The target is prephenate dehydrogenase, or possibly one domain of it: MQAIIEKLNENLKVVYRQALDADKKLDELQQQGHGKFASLFTKDAGFGFEAKRFKPYVLDVAADVDALSKSEQLDEEQLKKTVFKLQQLLQLLATFK

The starting binder is a nanobody (VHH) of 122 residues: QVQLVESGGGSVQPGESLRLSCQASGRFSDLYLIAWYRQAPGKQRELVARILPGGDTLYGDSAWGRFTISRDNTRNTVYLQMTSLNVEDTAVYYCNGRETNPDNITPIGDYWGRGTQVTVSS

The predicted pose of the binder on its target:
């Protein structure tokens, strides 16, 4: 449990920095009048909401990891969902630049 | 340092409502992941509701459809509105705040209130 949580938090640290940088670029594009943006993920990507920036999605994953760390028993289904969401973020951020 | 103080607990009959409050003293920023947990005697602590810094909410299975979490930044307060209470909701309810590093979102603080008792009995 603890080693898994530490690994997830290490990945979150990297993803968060990348998300902040990507969001700054999206803000700049919006300020230049490059139109509206679609939501970054559809609801079938495992997130319970839609947003046009990365930060809300990273915070949602961070909240998942925090909830996992506070469970006395490992919730394997929730862990799989959390990892899937994190992988979705990593994949999109890798193509965004 | 952040201190979290719960209030609003009490004894009610089934079907009634209660509103719990969690007031934070000290710094209460957008980077706090704020949640309500509960623990009944002899049971594991469970997530009831969580509010993200951006305002999105998450509910545990036992709370979905009956409870509402909300945040008032001007009062540094998070609320849990509980409706349609039943005996199984009897527990000590805890406010939790997870502080994260603003630069990299790593956890740097985990703060709990002392809890407030909710008792539902006929």
């Amino acid at each position: 449990m603890q080693a898994i949580i530490e690994k997830l938090n290490e990945n979150l640290k990297v993803v968060y920095r990348q998300a902040l940088d990507a969001d700054k670029k999206l803000d700049e594009l919006q300020q230049q009048g490059h139109g509206k943006f679609a939501s970054l993920f559809t609801k079938d990507a495992g997130f319970g909401f839609e947003a046009k920036r990365f930060k809300p999605y990273v915070l949602d994953v961070a909240a998942d990891v925090d909830a996992l760390s506070k469970s006395e028993q490992l919730d394997e289904e929730q862990l799989k969902k959390t990892v899937f969401k994190l992988q979705q973020l990593l994949q999109l951020l890798a193509t965004f630049k | 340092q952040v201190q979290l103080v719960e209030s609003g607990g009490g004894s009610v009959q089934p079907g009634e409502s209660l509103r719990l409050s969690c007031q934070a003293s000290g710094r209460f920023s957008d980077l706090y992941l704020i949640a309500w947990y509960r623990q009944a005697p002899g049971k594991q602590r469970e997530l009831v509701a969580r509010i993200l810094p951006g305002g999105d909410t998450l509910y545990g299975d036992s709370a979905w459809g009956r409870f509402t979490i909300s945040r008032d930044n001007t009062r540094n307060t998070v609320y849990l509105q509980m409706t349609s209470l039943n005996v199984e909701d009897t527990a000590v309810y805890y406010c939790n705040g997870r502080e994260t590093n603003p630069d990299n979102i790593t956890p740097i603080g985990d703060y709990w209130g002392r809890g407030t008792q909710v008792t539902v009995s006929s």

The site is largely helical. One stretch of the target contributes L12, K13, Y16 and L20, another runs from P56 to K70, and loops add F49, E72 and Q73. Nonpolar side chains such as L59, A62 and A63 lie among the charged D60, D64, D66 and K70. The nanobody meets this surface with all three CDR loops and part of its framework. Residues are numbered sequentially along each chain, without an antibody numbering scheme. All structures and binding effects described here are computed, and none is measured. Each round makes one mutation in the parent sequence, the best design up to that point, and is judged against it.

The first round, T106Y in CDR3, reduces predicted binding. The threonine rests against the target's K13, whereas the tyrosine variant has no reliable pose. A short, branched side chain may fit beside this lysine where a large ring does not.

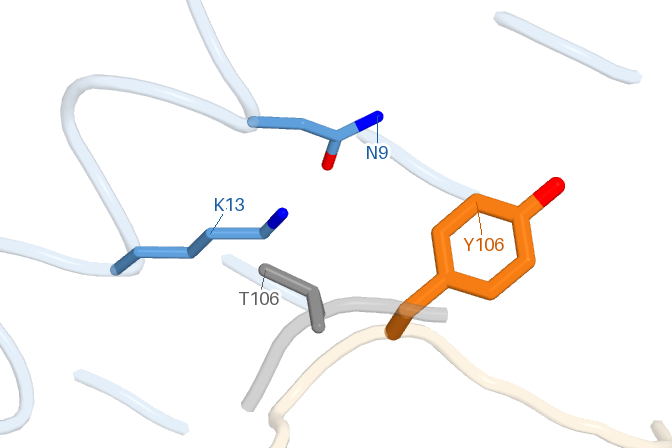
T106Y beside the target's N9 and K13, with the old side chain in gray, the new one in orange and target residues in blue. In every panel, a dashed line is a polar contact in that particular model; only those that persist from model to model count as bonds in the text.

D103Y, also in CDR3, ranks lower than the parent sequence. The aspartate only grazes the target's Y16 and R17, and with tyrosine the complex cannot be modelled with confidence. The acid may benefit from the nearby arginine or help shape the loop.

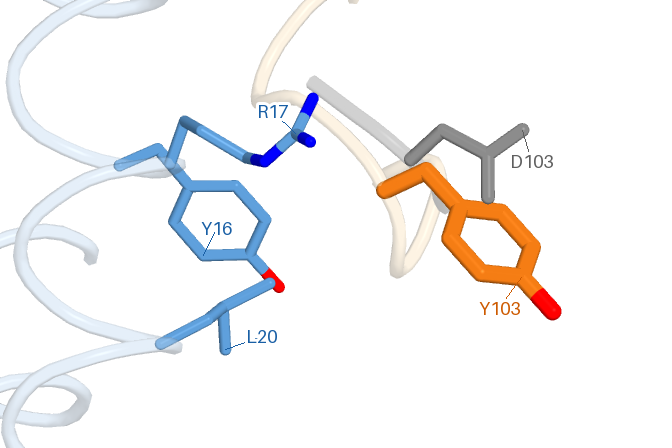
D103Y with the target's Y16, R17 and L20.

With R98D in CDR3, computed binding goes down. The arginine lies against the target's D66 and forms a salt bridge with it, although it is also near the positive K70. The variant's pose is uncertain. An aspartate might appear to suit K70, but it would face D66 with a like charge, which suggests that the existing pairing matters more.

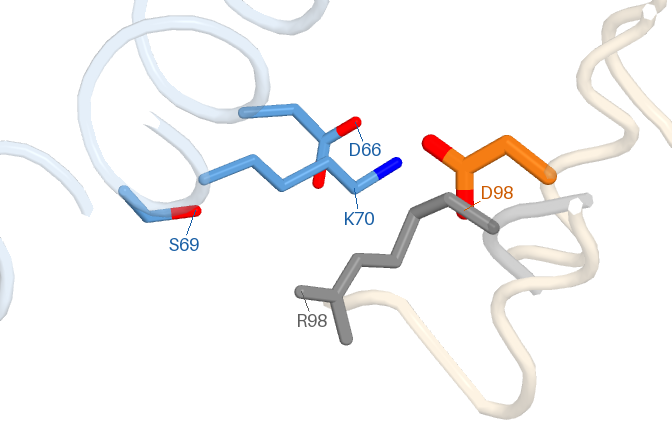
R98D with the target's D66, S69 and K70.

The N104W variant is predicted to bind worse. In the parent sequence this CDR3 asparagine sits against the target's K13; with tryptophan, no dependable arrangement emerges. As at position 106, a bulky ring may be hard to accommodate next to that lysine.

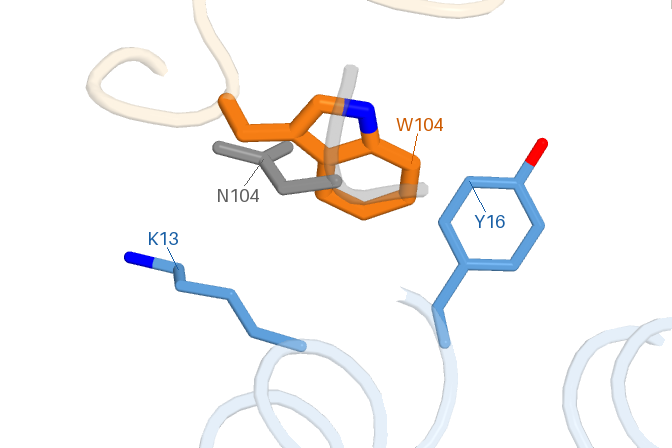
N104W laid onto the parent's pose, near the target's K13 and Y16.

P107N is expected to hurt. This CDR3 proline makes only glancing contact with the target's N9, yet the asparagine variant cannot be placed confidently. So small a contact hardly explains the result. Proline restricts the backbone, and its value may lie in holding the loop's shape.

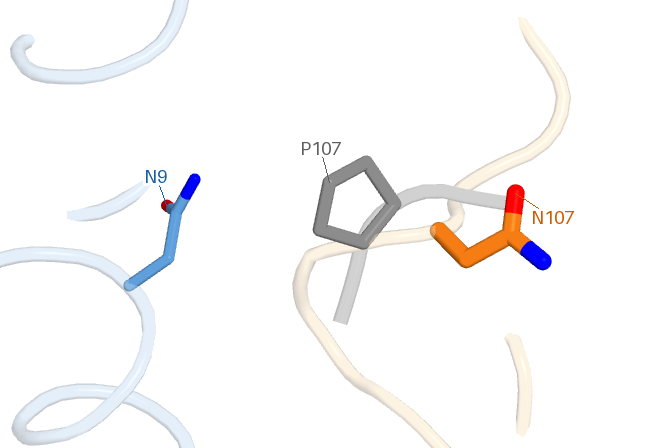
P107N beside the target's N9.

D103F reduces predicted binding. The aspartate's light touch on the target's Y16 and R17 gives way to an uncertain pose, as it does with tyrosine. The tyrosine hydroxyl is thus unlikely to be the cause, since both mutations remove a charge and add a ring.

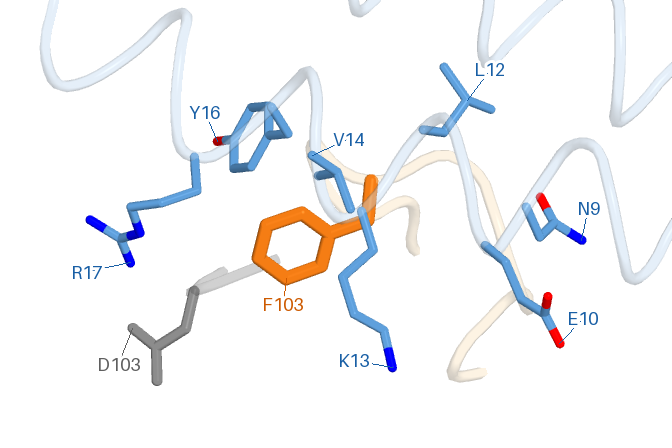
D103F laid onto the parent's pose, with target residues including K13, Y16 and R17.

I105L ranks lower. This CDR3 isoleucine nestles among the target's L12, Y16, L59 and A62, bridging both helical stretches, and the leucine variant yields no trustworthy pose. The two side chains have the same size and similar hydrophobicity but branch at different carbons, so the patch appears sensitive to shape.

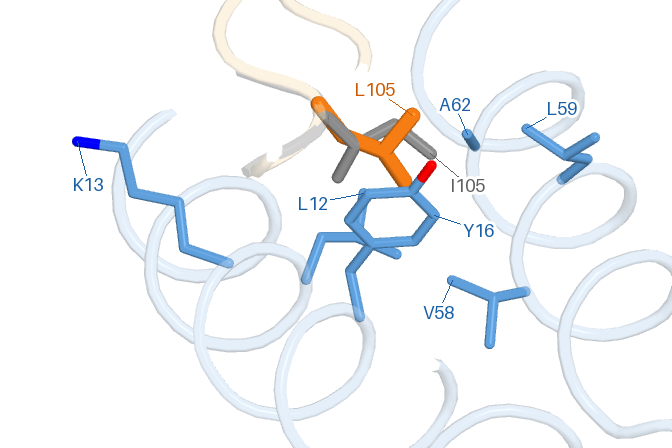
I105L among the target's L12, K13, Y16, V58, L59 and A62.

L58A, in CDR2, greatly improves predicted binding. Neither leucine nor alanine makes a lasting contact with the target, and the differences appear elsewhere. The binder's Y32 now packs against the target's A62, its L33 reaches D66, and its N96 forms a hydrogen bond with K70, while its P53 leaves L59. The binder's R50, initially paired with D66, now pairs with D60. The effect is presumably indirect, with a smaller side chain perhaps letting neighbouring residues settle differently. L58A is carried forward in the parent sequence.

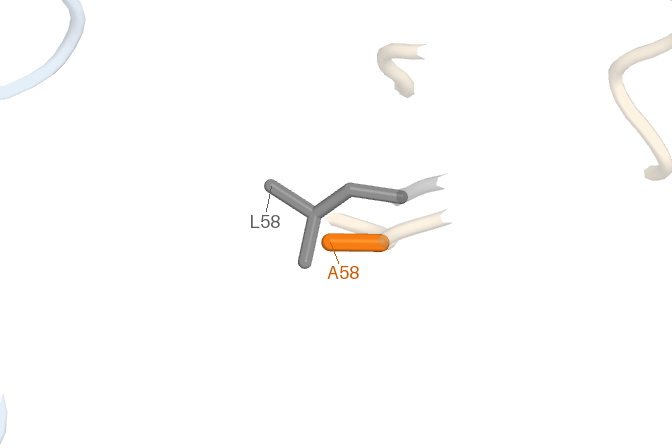
L58A, with no target residue close enough to be drawn.

Computed binding goes down with Y32D in CDR1. The tyrosine covers the target's L59 and A62 and forms a hydrogen bond to the A62 backbone, whereas aspartate just brushes L59. The pose shifts: the binder's L33 moves from A63 and D66 to L59, its Y37 moves from K70 to A67, and its Q44 meets D75. A short, charged group is probably a poor cover for this nonpolar surface.

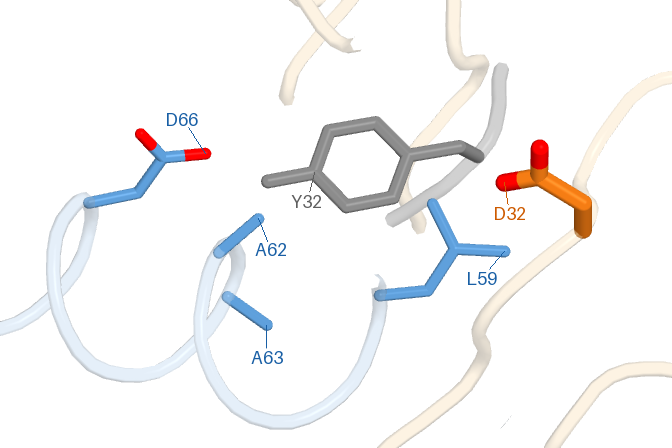
Y32D with the target's L59, A62, A63 and D66.

The CDR2 mutation R50G is predicted to bind far worse. Arginine supplies a salt bridge to the target's D60 and lies across A63. Glycine has no side chain with which to do either, and the position of the binder becomes uncertain.

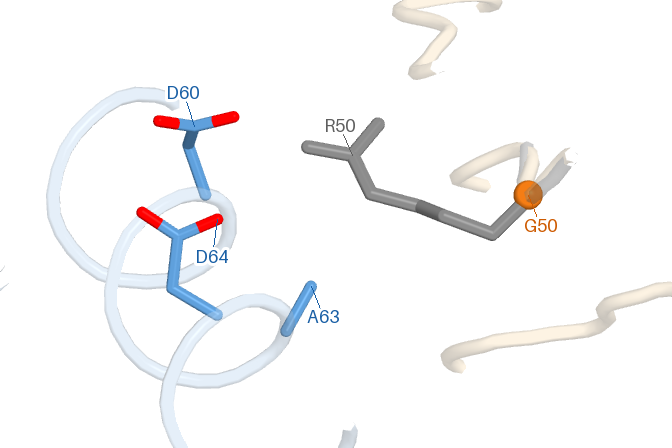
R50G laid onto the parent's pose, facing the target's D60, A63 and D64.

L52W, also in CDR2, sharply reduces predicted binding. The leucine fits against the target's L59 and D60, while the tryptophan variant has no well-defined pose. Tryptophan is also hydrophobic, so its much greater bulk is the likelier problem.

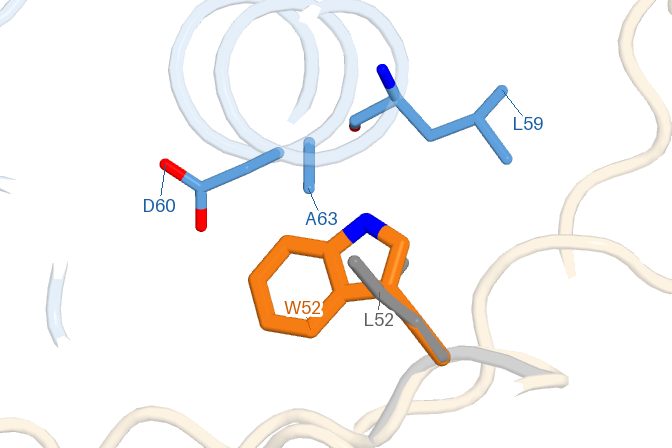
L52W laid onto the parent's pose, against the target's L59, D60 and A63.

P102D in CDR3 leaves predicted binding essentially unchanged. Where proline scarcely reaches the target's Y16, aspartate forms hydrogen bonds to it through both backbone and side chain, and adds a salt bridge with K55. Meanwhile the binder's I105 gains the target's K13 but loses L59. The new polar bonds may be offset by that change in packing or by the cost of shedding water. The parent sequence keeps its proline.

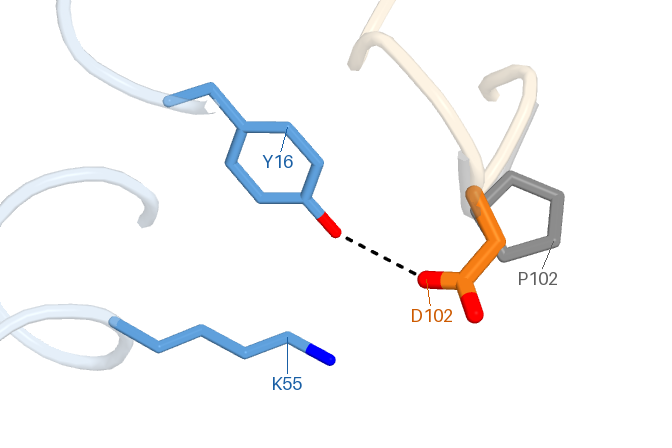
P102D with the target's Y16 and K55.

R50K ranks far lower than the parent sequence. Lysine keeps the positive charge, but no reliable pose replaces the one in which arginine pairs with the target's D60 and rests on A63. Taken with the glycine result, this suggests a need for arginine's reach and its flat, hydrogen-bonding guanidinium group.

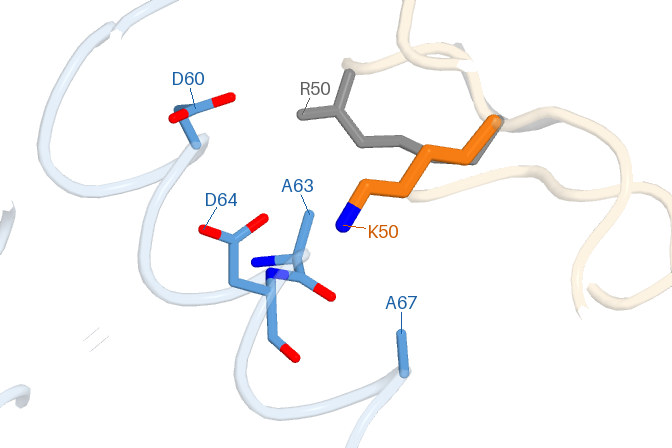
R50K laid onto the parent's pose, near the target's D60, A63, D64 and A67.

I105P is expected to hurt binding. Isoleucine here touches the target's Y16, L59 and A62, of which proline retains only Y16. The binder also loses the packing of Y32 on A62 and the hydrogen bond from N96 to K70. Like leucine, proline is nonpolar but differently shaped, and it may also distort the loop.

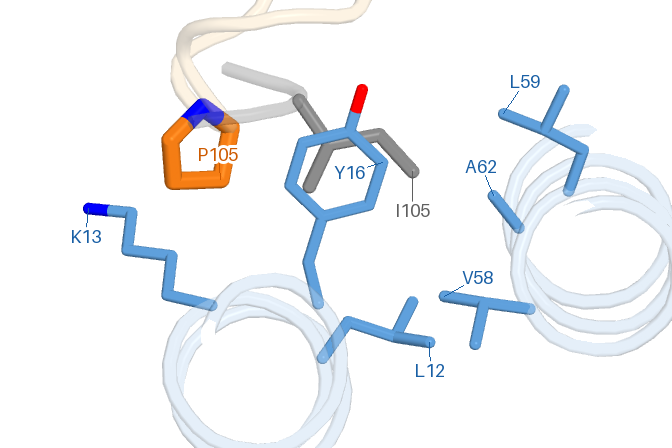
I105P among the target's L12, K13, Y16, V58, L59 and A62.

With D56Q in CDR2, computed binding goes up. Both side chains lie against the target's F49, so the contacts alone do not explain the gain. A longer, neutral amide may be a better neighbour for an aromatic ring than a carboxylate, which is costly to shield from water. D56Q joins L58A in the parent sequence.

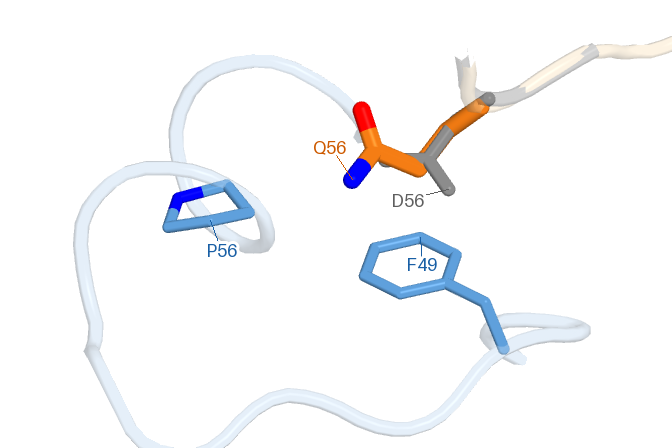
D56Q with the target's F49 and P56.

The D110S variant is predicted to bind worse. This CDR3 aspartate forms a salt bridge with the target's K70, which serine only skims. A short, neutral hydroxyl is apparently no substitute for the negative charge.

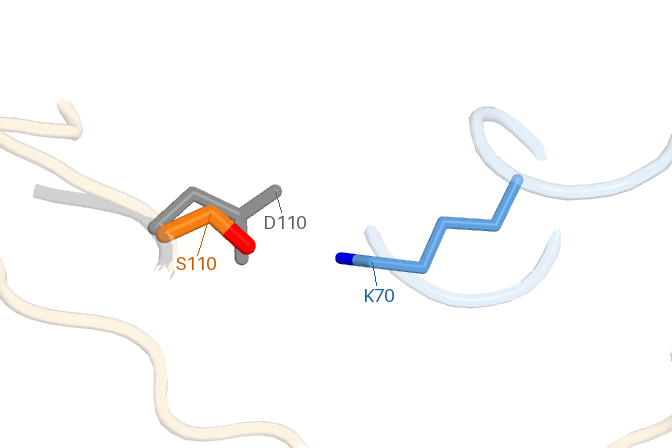
D110S beside the target's K70.

L52K greatly reduces predicted binding. Unlike leucine, which packs against the target's L59 and D60, lysine lies on D60 and A63, forms salt bridges with D60 and D64, and comes near the positive K85. The binder shifts, its D30 pairing with K55 and its Y32 meeting A63 and D66, while its L33 loses A63 and D66 and its Y37 loses K70. The new salt bridges seem not to repay the disturbed packing. Together with tryptophan, this points to a compact nonpolar residue at position 52.

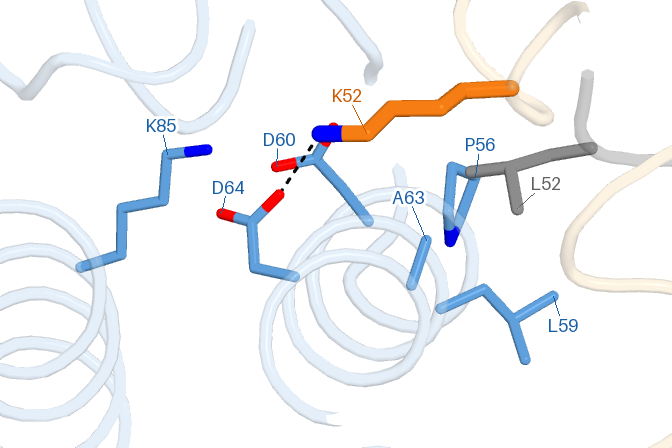
L52K with the target's P56, L59, D60, A63, D64 and K85.

D110G ranks lower. The salt bridge to the target's K70 disappears, glycine makes no persistent contact, and the binder's Y32 slips off A62. Serine and glycine both give up the charge, which is the simplest explanation for both results.

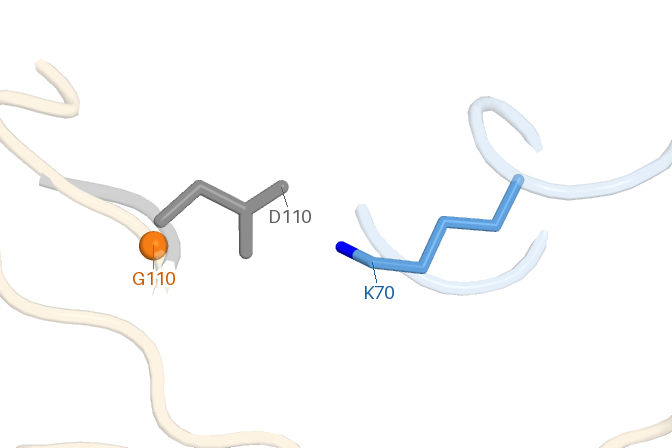
D110G beside the target's K70.

The best design overall carries L58A and D56Q. It is predicted to bind far better than the starting nanobody, with moderate confidence in the modelled interface.

Its sequence is: QVQLVESGGGSVQPGESLRLSCQASGRFSDLYLIAWYRQAPGKQRELVARILPGGQTAYGDSAWGRFTISRDNTRNTVYLQMTSLNVEDTAVYYCNGRETNPDNITPIGDYWGRGTQVTVSS

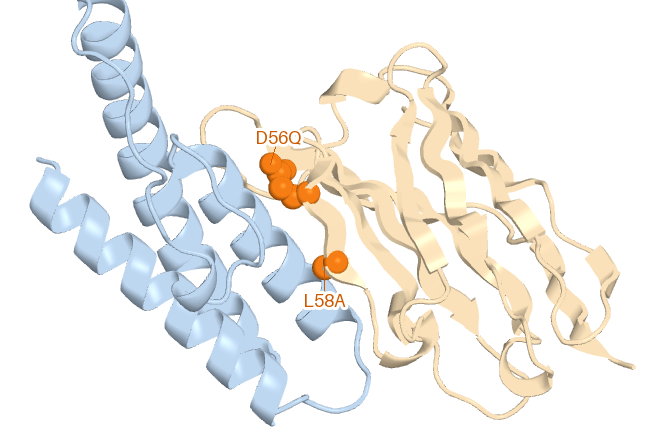
The final complex, with the target in pale blue, the binder in pale orange and the side chains changed by D56Q and L58A as orange spheres.

Against this target, the predictions favor closely fitted nonpolar packing supported by specific charge pairs. The binder's I105 serves the patch around the target's L12, Y16 and A62, its Y32 covers A62, and its L52 sits against L59 and D60. These positions appear to need a β-branched, an aromatic and a compact aliphatic side chain, respectively. The favored charges are arginine at binder position 50 for the target's D60, arginine at 98 for D66, and aspartate at 110 for K70. The binder's L33, Y37, Q44 and W112 also contribute contacts, but their preferences are untested.

In CDR2, the predictions prefer neutral glutamine at 56, beside the target's F49, and alanine over leucine at 58, even though that position makes no steady contact. They disfavor large rings at 52, 103, 104 and 106, charged replacements at 32 and 52, and the loss of proline at 107. Seemingly conservative exchanges at 50 and 105 are also expected to hurt, and an added salt bridge brings no computed advantage in the cases where existing packing is lost with it.